Interviewer: A phenylalanine set among methionines marks this site on the DUF306 domain-containing protein of Vibrio breoganii. The binder is a nanobody, and each chain is numbered sequentially, without an antibody scheme.

The target: MSDSQNLAGKWQVTHLNGEVIVAGGEIVRPSLLITERMEVSGNAGCNNFIGRAEYEAGSFRIPHMGMTMMFCAMPAMDVESTFAGAMKSWSVVSFENETLYLDGPNGQVVLERF

The starting nanobody: QVQLVESGGGLVQAGGSLRLSCAASGRTSSIKGYGWFRQAPGKEREIVGAIIRGDGIKYYADSVRGRVTISRDYAQNTVYLQMNSLKPEDTAVYYCAARGLIYDEDEDTFFPNLYWGQGTQVTVSS

The two are predicted to dock like this:
Amino acid sequence: MSDSQNLAGKWQVTHLNGEVIVAGGEIVRPSLLITERMEVSGNAGCNNFIGRAEYEAGSFRIPHMGMTMMFCAMPAMDVESTFAGAMKSWSVVSFENETLYLDGPNGQVVLERF
Amino acid sequence: QVQLVESGGGLVQAGGSLRLSCAASGRTSSIKGYGWFRQAPGKEREIVGAIIRGDGIKYYADSVRGRVTISRDYAQNTVYLQMNSLKPEDTAVYYCAARGLIYDEDEDTFFPNLYWGQGTQVTVSS
């Protein structure tokens, strides 16, 4: 299974902890570009970020997340805190068709390619 | 860790002024920016203004633009919100927030953190 190759691409977060993120108004879906070298970039809901992901033994994390430090409306900041918190810890990677699931101690993140 | 303590709230007549203070303590060298938020009864907490991307870059919400000024005392690790021409609509609990990137030696992680104060009540009477 070549999960590191399957991880590369452009992803948007559709669910956090089982709750759908409906983009619009003050709510922004996080986005994540993963390169074949595990470099990452995107938007966490409020701030843009860059970093380097790690993939080991079927698990994924972004242990170092450099980020702009602006403040947004509370819904966007809540999304960002949840997304960034989930990415800090190791999450088990699984796929269902084109949907990526990251399941970890700080939450579940569901992503779709876009 | 970072602790934030707001002060300076109170009762003020419409048209009046107040200066809120937010004293930061703990790992304050990791702080990259401060924000002021407010929450009126029955409403969600909303941004009032912030110092963004280090010193001197400031943002203010349209609802308060021209009536508030954020300033910072680096020696005292304190940020201020000067509010002028206050209106009854400004009645809210005002919160200080701080953002920083924290290195966690135990987990070898470098991550954004968001810290909140306890809030201070501002009441504007007509």

How do they meet?

Designer: Every structure and binding outcome here is a computed prediction, with nothing measured. That phenylalanine, the target's F71, lies against the binder's F37, I47, A50, A97 and R99. Target methionines M69, M70, M74 and M77 extend the nonpolar surface, while the binder's CDR3 runs along the target's backbone from P63 to M65.

Interviewer: The first round is I52F, in CDR2. Does it weaken or strengthen the binder's grip?

Designer: Neither, the predicted grip is essentially unchanged. Both side chains rest on the target's M70, and the ring finds no new partner. I52 stays.

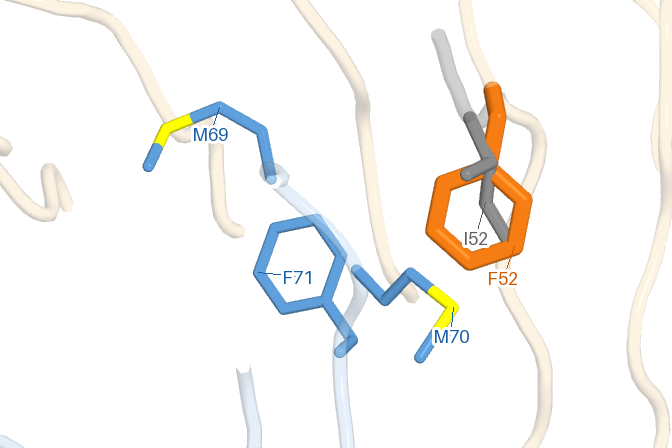
I52F, with the old side chain in gray, the new one in orange and target residues M69, M70 and F71 in blue. Each close-up shows one of several predicted models, with close polar atoms joined by dashes; the text follows the consensus of the predictions, so the two can differ.

Interviewer: Does R99K, in CDR3, favor or disfavor binding?

Designer: It favors predicted binding. Like arginine, lysine forms a salt bridge with the target's E80, hydrogen-bonds to its M70 backbone and touches F71. Contact with target M69 drops out, as does binder A97's contact with F71. The smaller charged tip may fit more comfortably, though the contacts don't explain the gain. This becomes the current lead.

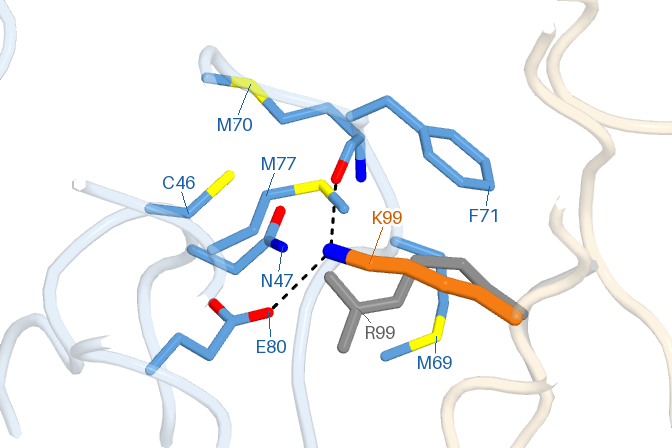
R99K among target residues M69, M70, F71, M77 and E80.

Interviewer: What happens when the binder carries G35V, in CDR1?

Designer: Predicted binding deteriorates sharply. Glycine only grazes the target's F71, and with valine no reliable bound arrangement emerges. There may be no room for a side chain here, so G35 stays.

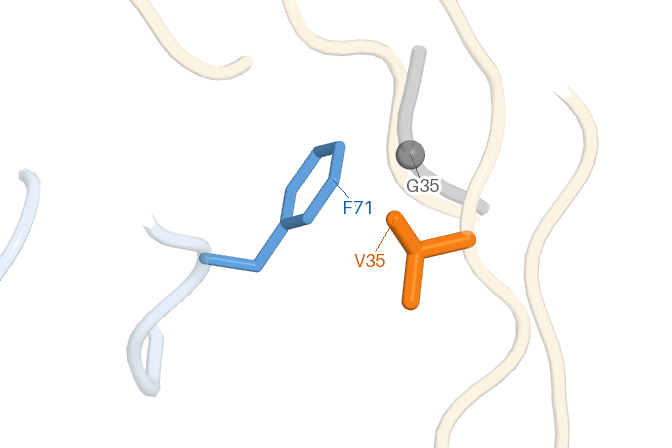
G35V beside the target's F71.

Interviewer: Tighter or looser after K32W, also in CDR1?

Designer: Much looser, as modelled. Lysine leans on the target's M69, while tryptophan also reaches M70 and F71. But the binder's I52, L101 and W116 lose touch with target M70, M69 and M77, respectively. The bulky ring seems to gain contacts by unsettling others. K32 is kept.

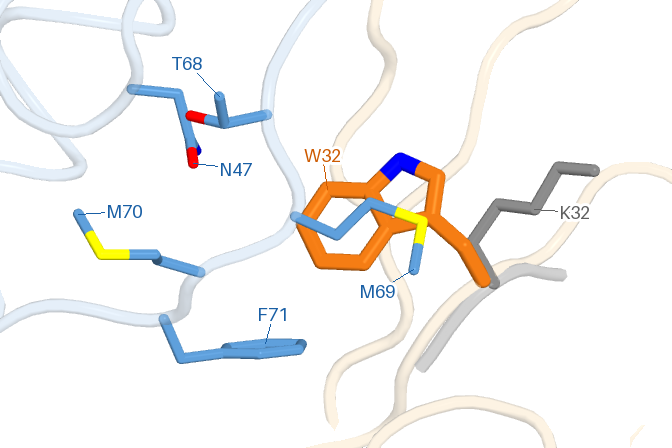
K32W with target residues N47, T68, M69, M70 and F71.

Interviewer: If F111V, in CDR3, were built, would it beat the current lead?

Designer: It is predicted to fall far short. F111 nestles among the target's I62, P63, M65, A84, M87 and K88, whereas the valine variant has no dependable placement on the target. Valine is probably too short to fill that patch, and F111 remains.

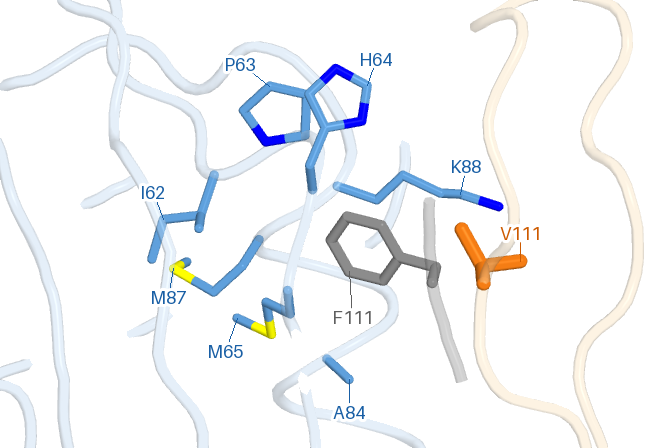
F111V amid target residues I62, P63, M65, A84, M87 and K88.

Interviewer: Does G100A, in CDR3, weaken the hold or strengthen it?

Designer: It strengthens the modelled hold. Alanine, like glycine, only brushes the target's M69, but binder K99 now touches that methionine, while binder I52 leaves target M70. Alanine allows fewer backbone shapes than glycine, so it may steady the loop. G100A joins R99K in the current lead.

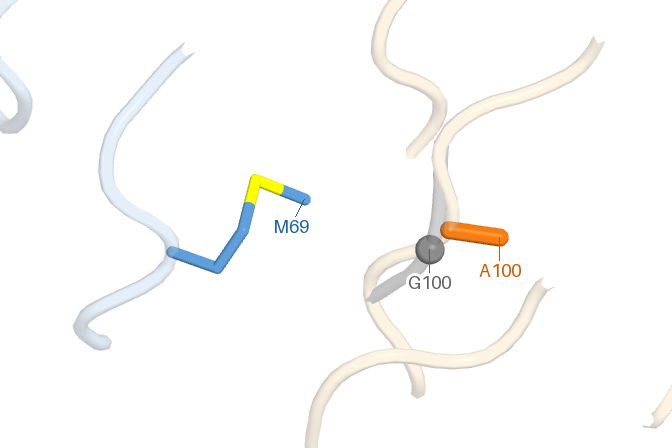
G100A near the target's M69.

Interviewer: Is D108S, further along CDR3, favorable or unfavorable?

Designer: Neither, by prediction. Both residues hydrogen-bond to the target's H64 through their own backbone, which is presumably why the side chain matters little. D108 stays.

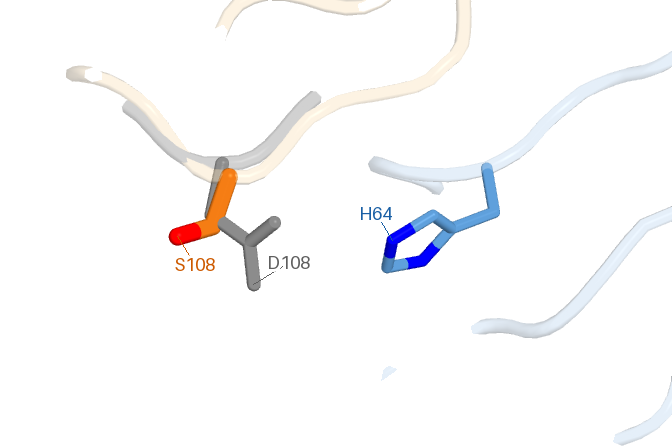
D108S next to the target's H64.

Interviewer: What becomes of binding with G35D, in CDR1?

Designer: It is expected to deteriorate badly. Glycine's faint contact with the target's F71 gives way to a complex too uncertain to interpret. Burying a charge is costly, but neutral valine suffers too, so crowding is the likelier shared cause. Glycine is retained.

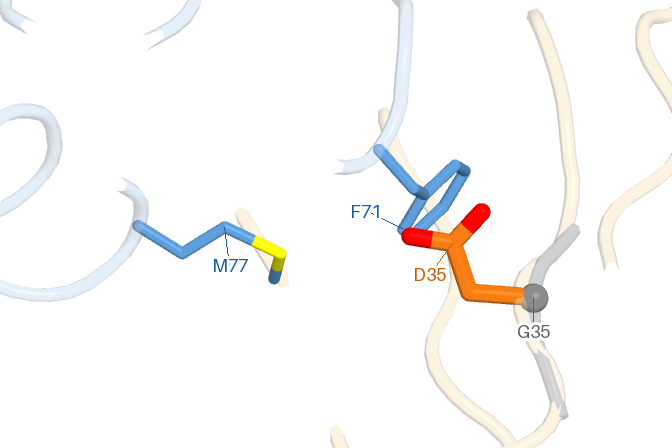
G35D laid onto the earlier design's pose, with target residues F71 and M77.

Interviewer: Is binding tighter or looser with L101V, in CDR3?

Designer: Looser, in the prediction. Leucine lies against the target's M69, which the shorter valine hardly reaches. A new contact between binder I52 and target F71 apparently doesn't compensate, so L101 stays.

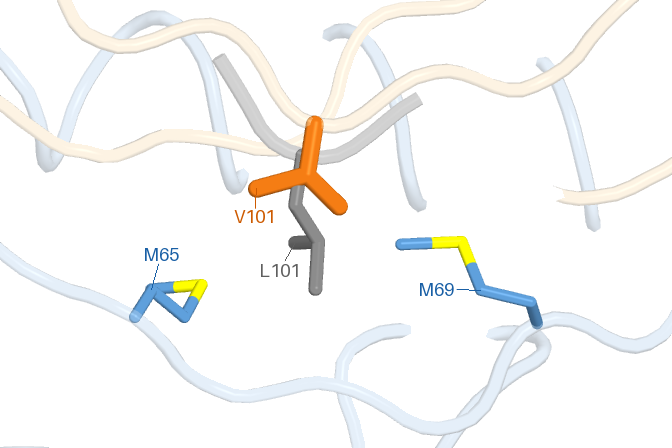
L101V with target residues M65 and M69.

Interviewer: Would a variant with Y34F, in CDR1, outdo the current lead?

Designer: Probably not; they are predicted to be even. With or without its hydroxyl, the residue makes only glancing contact with the target's F71. The mutation is left out.

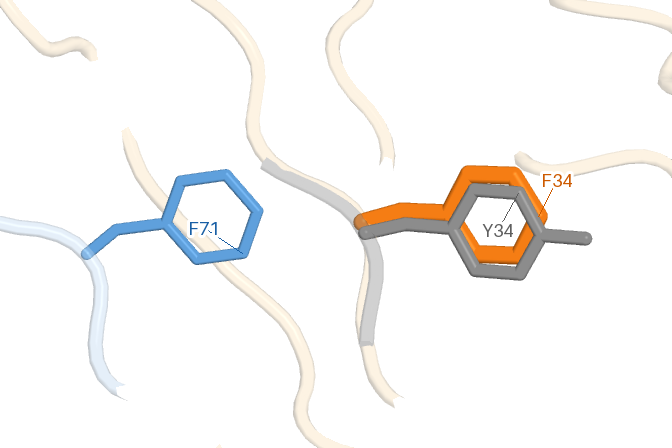
Y34F near the target's F71.

Interviewer: Does K99I, in CDR3, make the grip weaker or stronger?

Designer: Far weaker, as computed. In the current lead, lysine lies along the target's M69, F71 and M77, bonds to its M70 backbone and pairs with E80. Isoleucine yields no credible complex. It is nonpolar and cannot supply the polar links that lysine and arginine share, which probably explains the drop. K99 stays.

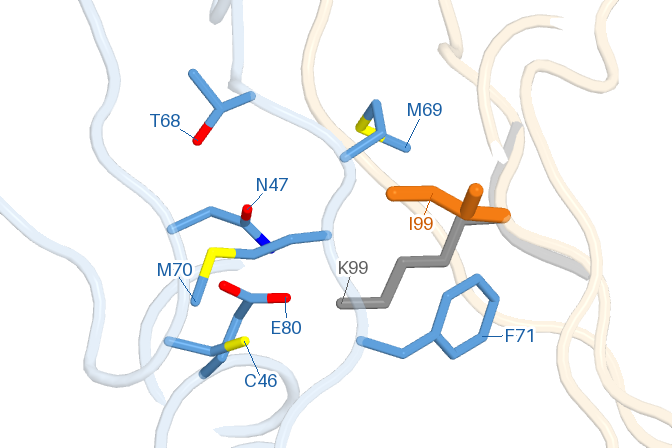
K99I laid onto the earlier design's pose, with target residues including M69, M70, F71 and E80.

Interviewer: What happens to binding with G33S, in CDR1?

Designer: It is predicted to improve. Where glycine merely skims the target's F71, serine sits against both M69 and F71 and hydrogen-bonds to the M69 backbone. Binder Y59 also gains a hydrogen bond to the target's F71 backbone. A small polar residue seems to suit this loop, whose backbone offers polar partners between greasy side chains. The current lead is now G33S/R99K/G100A.

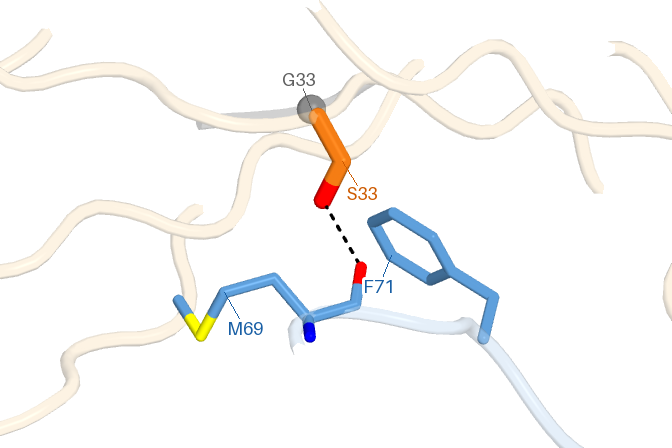
G33S beside target residues M69 and F71.

Interviewer: Tighter or looser after L101M, in CDR3?

Designer: Neither, really, as modelled. Methionine keeps leucine's contact with the target's M69. Taken with the valine round, that suggests reach matters more than exact shape. Leucine remains.

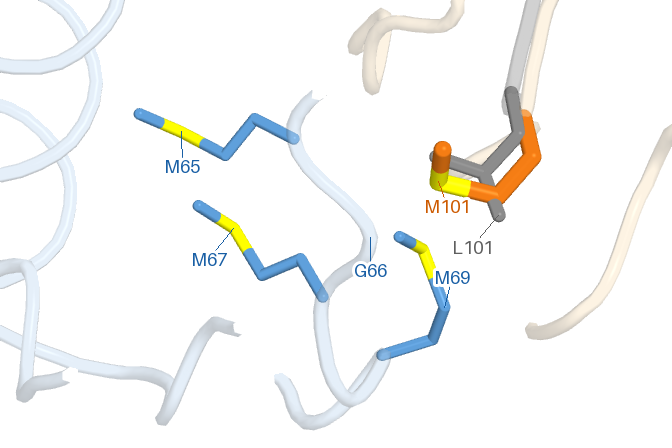
L101M with target residues M65, G66, M67 and M69.

Interviewer: Suppose K58T, in CDR2, were built. Would it bind better than the current lead?

Designer: The prediction puts them level. Neither lysine nor threonine has any lasting contact with the target, so K58 stays.

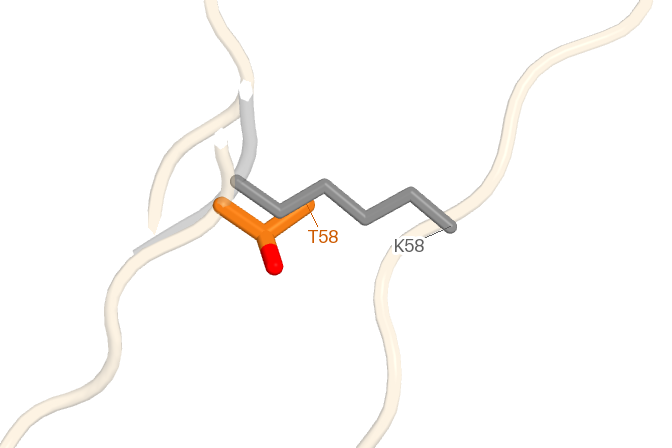
K58T, with no target residue close enough to be drawn.

Interviewer: Does T109N, in CDR3, strengthen or weaken the hold?

Designer: It greatly weakens the predicted hold. Both residues touch the target's P63, and binder F111 even gains contact with that proline, so the contacts leave this loss unexplained. T109 is kept.

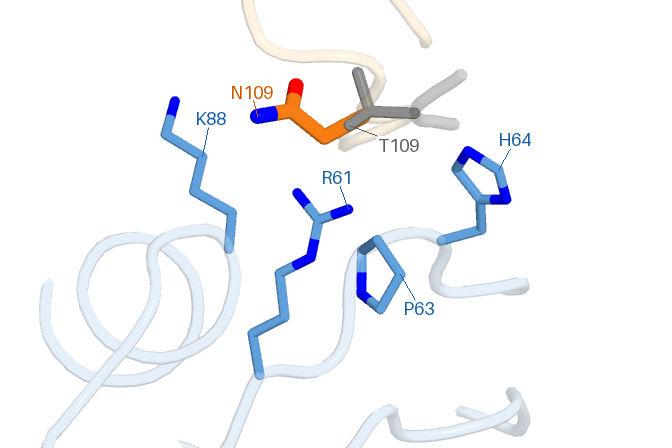
T109N among target residues R61, P63, H64 and K88.

Interviewer: Does S33N, in CDR1, favor binding or work against it?

Designer: It works against predicted binding. Asparagine preserves serine's contacts with the target's M69 and F71, including the hydrogen bond, but binder Y59 loses its bond to the F71 backbone. The larger side chain may nudge that pairing out of line. S33 stays.

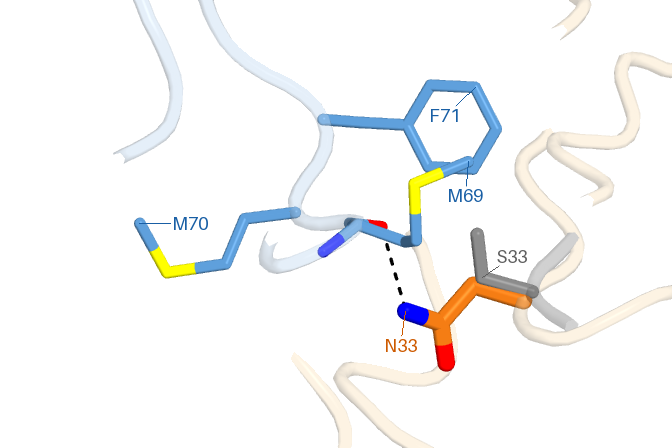
S33N with target residues M69, M70 and F71.

Interviewer: Which design comes out best overall?

Designer: G33S/R99K/G100A, which is predicted to bind far better than the starting nanobody, with a confidently modelled interface.

Its sequence: QVQLVESGGGLVQAGGSLRLSCAASGRTSSIKSYGWFRQAPGKEREIVGAIIRGDGIKYYADSVRGRVTISRDYAQNTVYLQMNSLKPEDTAVYYCAAKALIYDEDEDTFFPNLYWGQGTQVTVSS

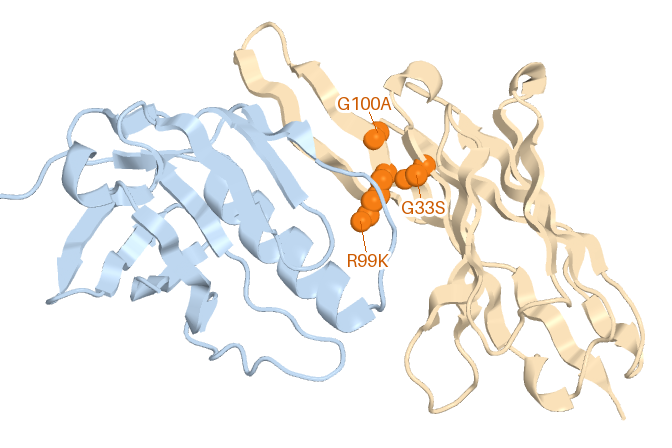
The whole final complex, with the target in pale blue, the binder in pale orange and the G33S/R99K/G100A side chains as orange spheres.

Interviewer: So what does this target want from a binder?

Designer: The predictions favor a nonpolar cradle for the target's F71 and nearby methionines, supplied here by binder residues including F37, I47, A50, A97, L114 and W116, although no round varies those. Around it they favor precisely placed polar groups. Binder position 99 does best with a positive side chain reaching the target's E80 and M70 backbone, lysine ahead of arginine. At 33, serine beats both glycine and asparagine, bonding to the target's backbone while binder Y59 does likewise.

Along the binder's CDR3, they favor alanine over glycine at 100, leucine or methionine at 101 to reach target M69, and the large phenylalanine at 111 against target M65, A84 and K88. Beside it, binder F110 pairs backbone to backbone with target P63 and M65. Threonine is strongly preferred to asparagine at 109, for unclear reasons.

The mutations tried at binder positions 34, 52, 58 and 108 make little predicted difference. What the predictions argue against is adding a side chain at 35, putting a bulky ring at 32, trading the charge at 99 for a nonpolar group, and shortening the side chains at 101 and 111.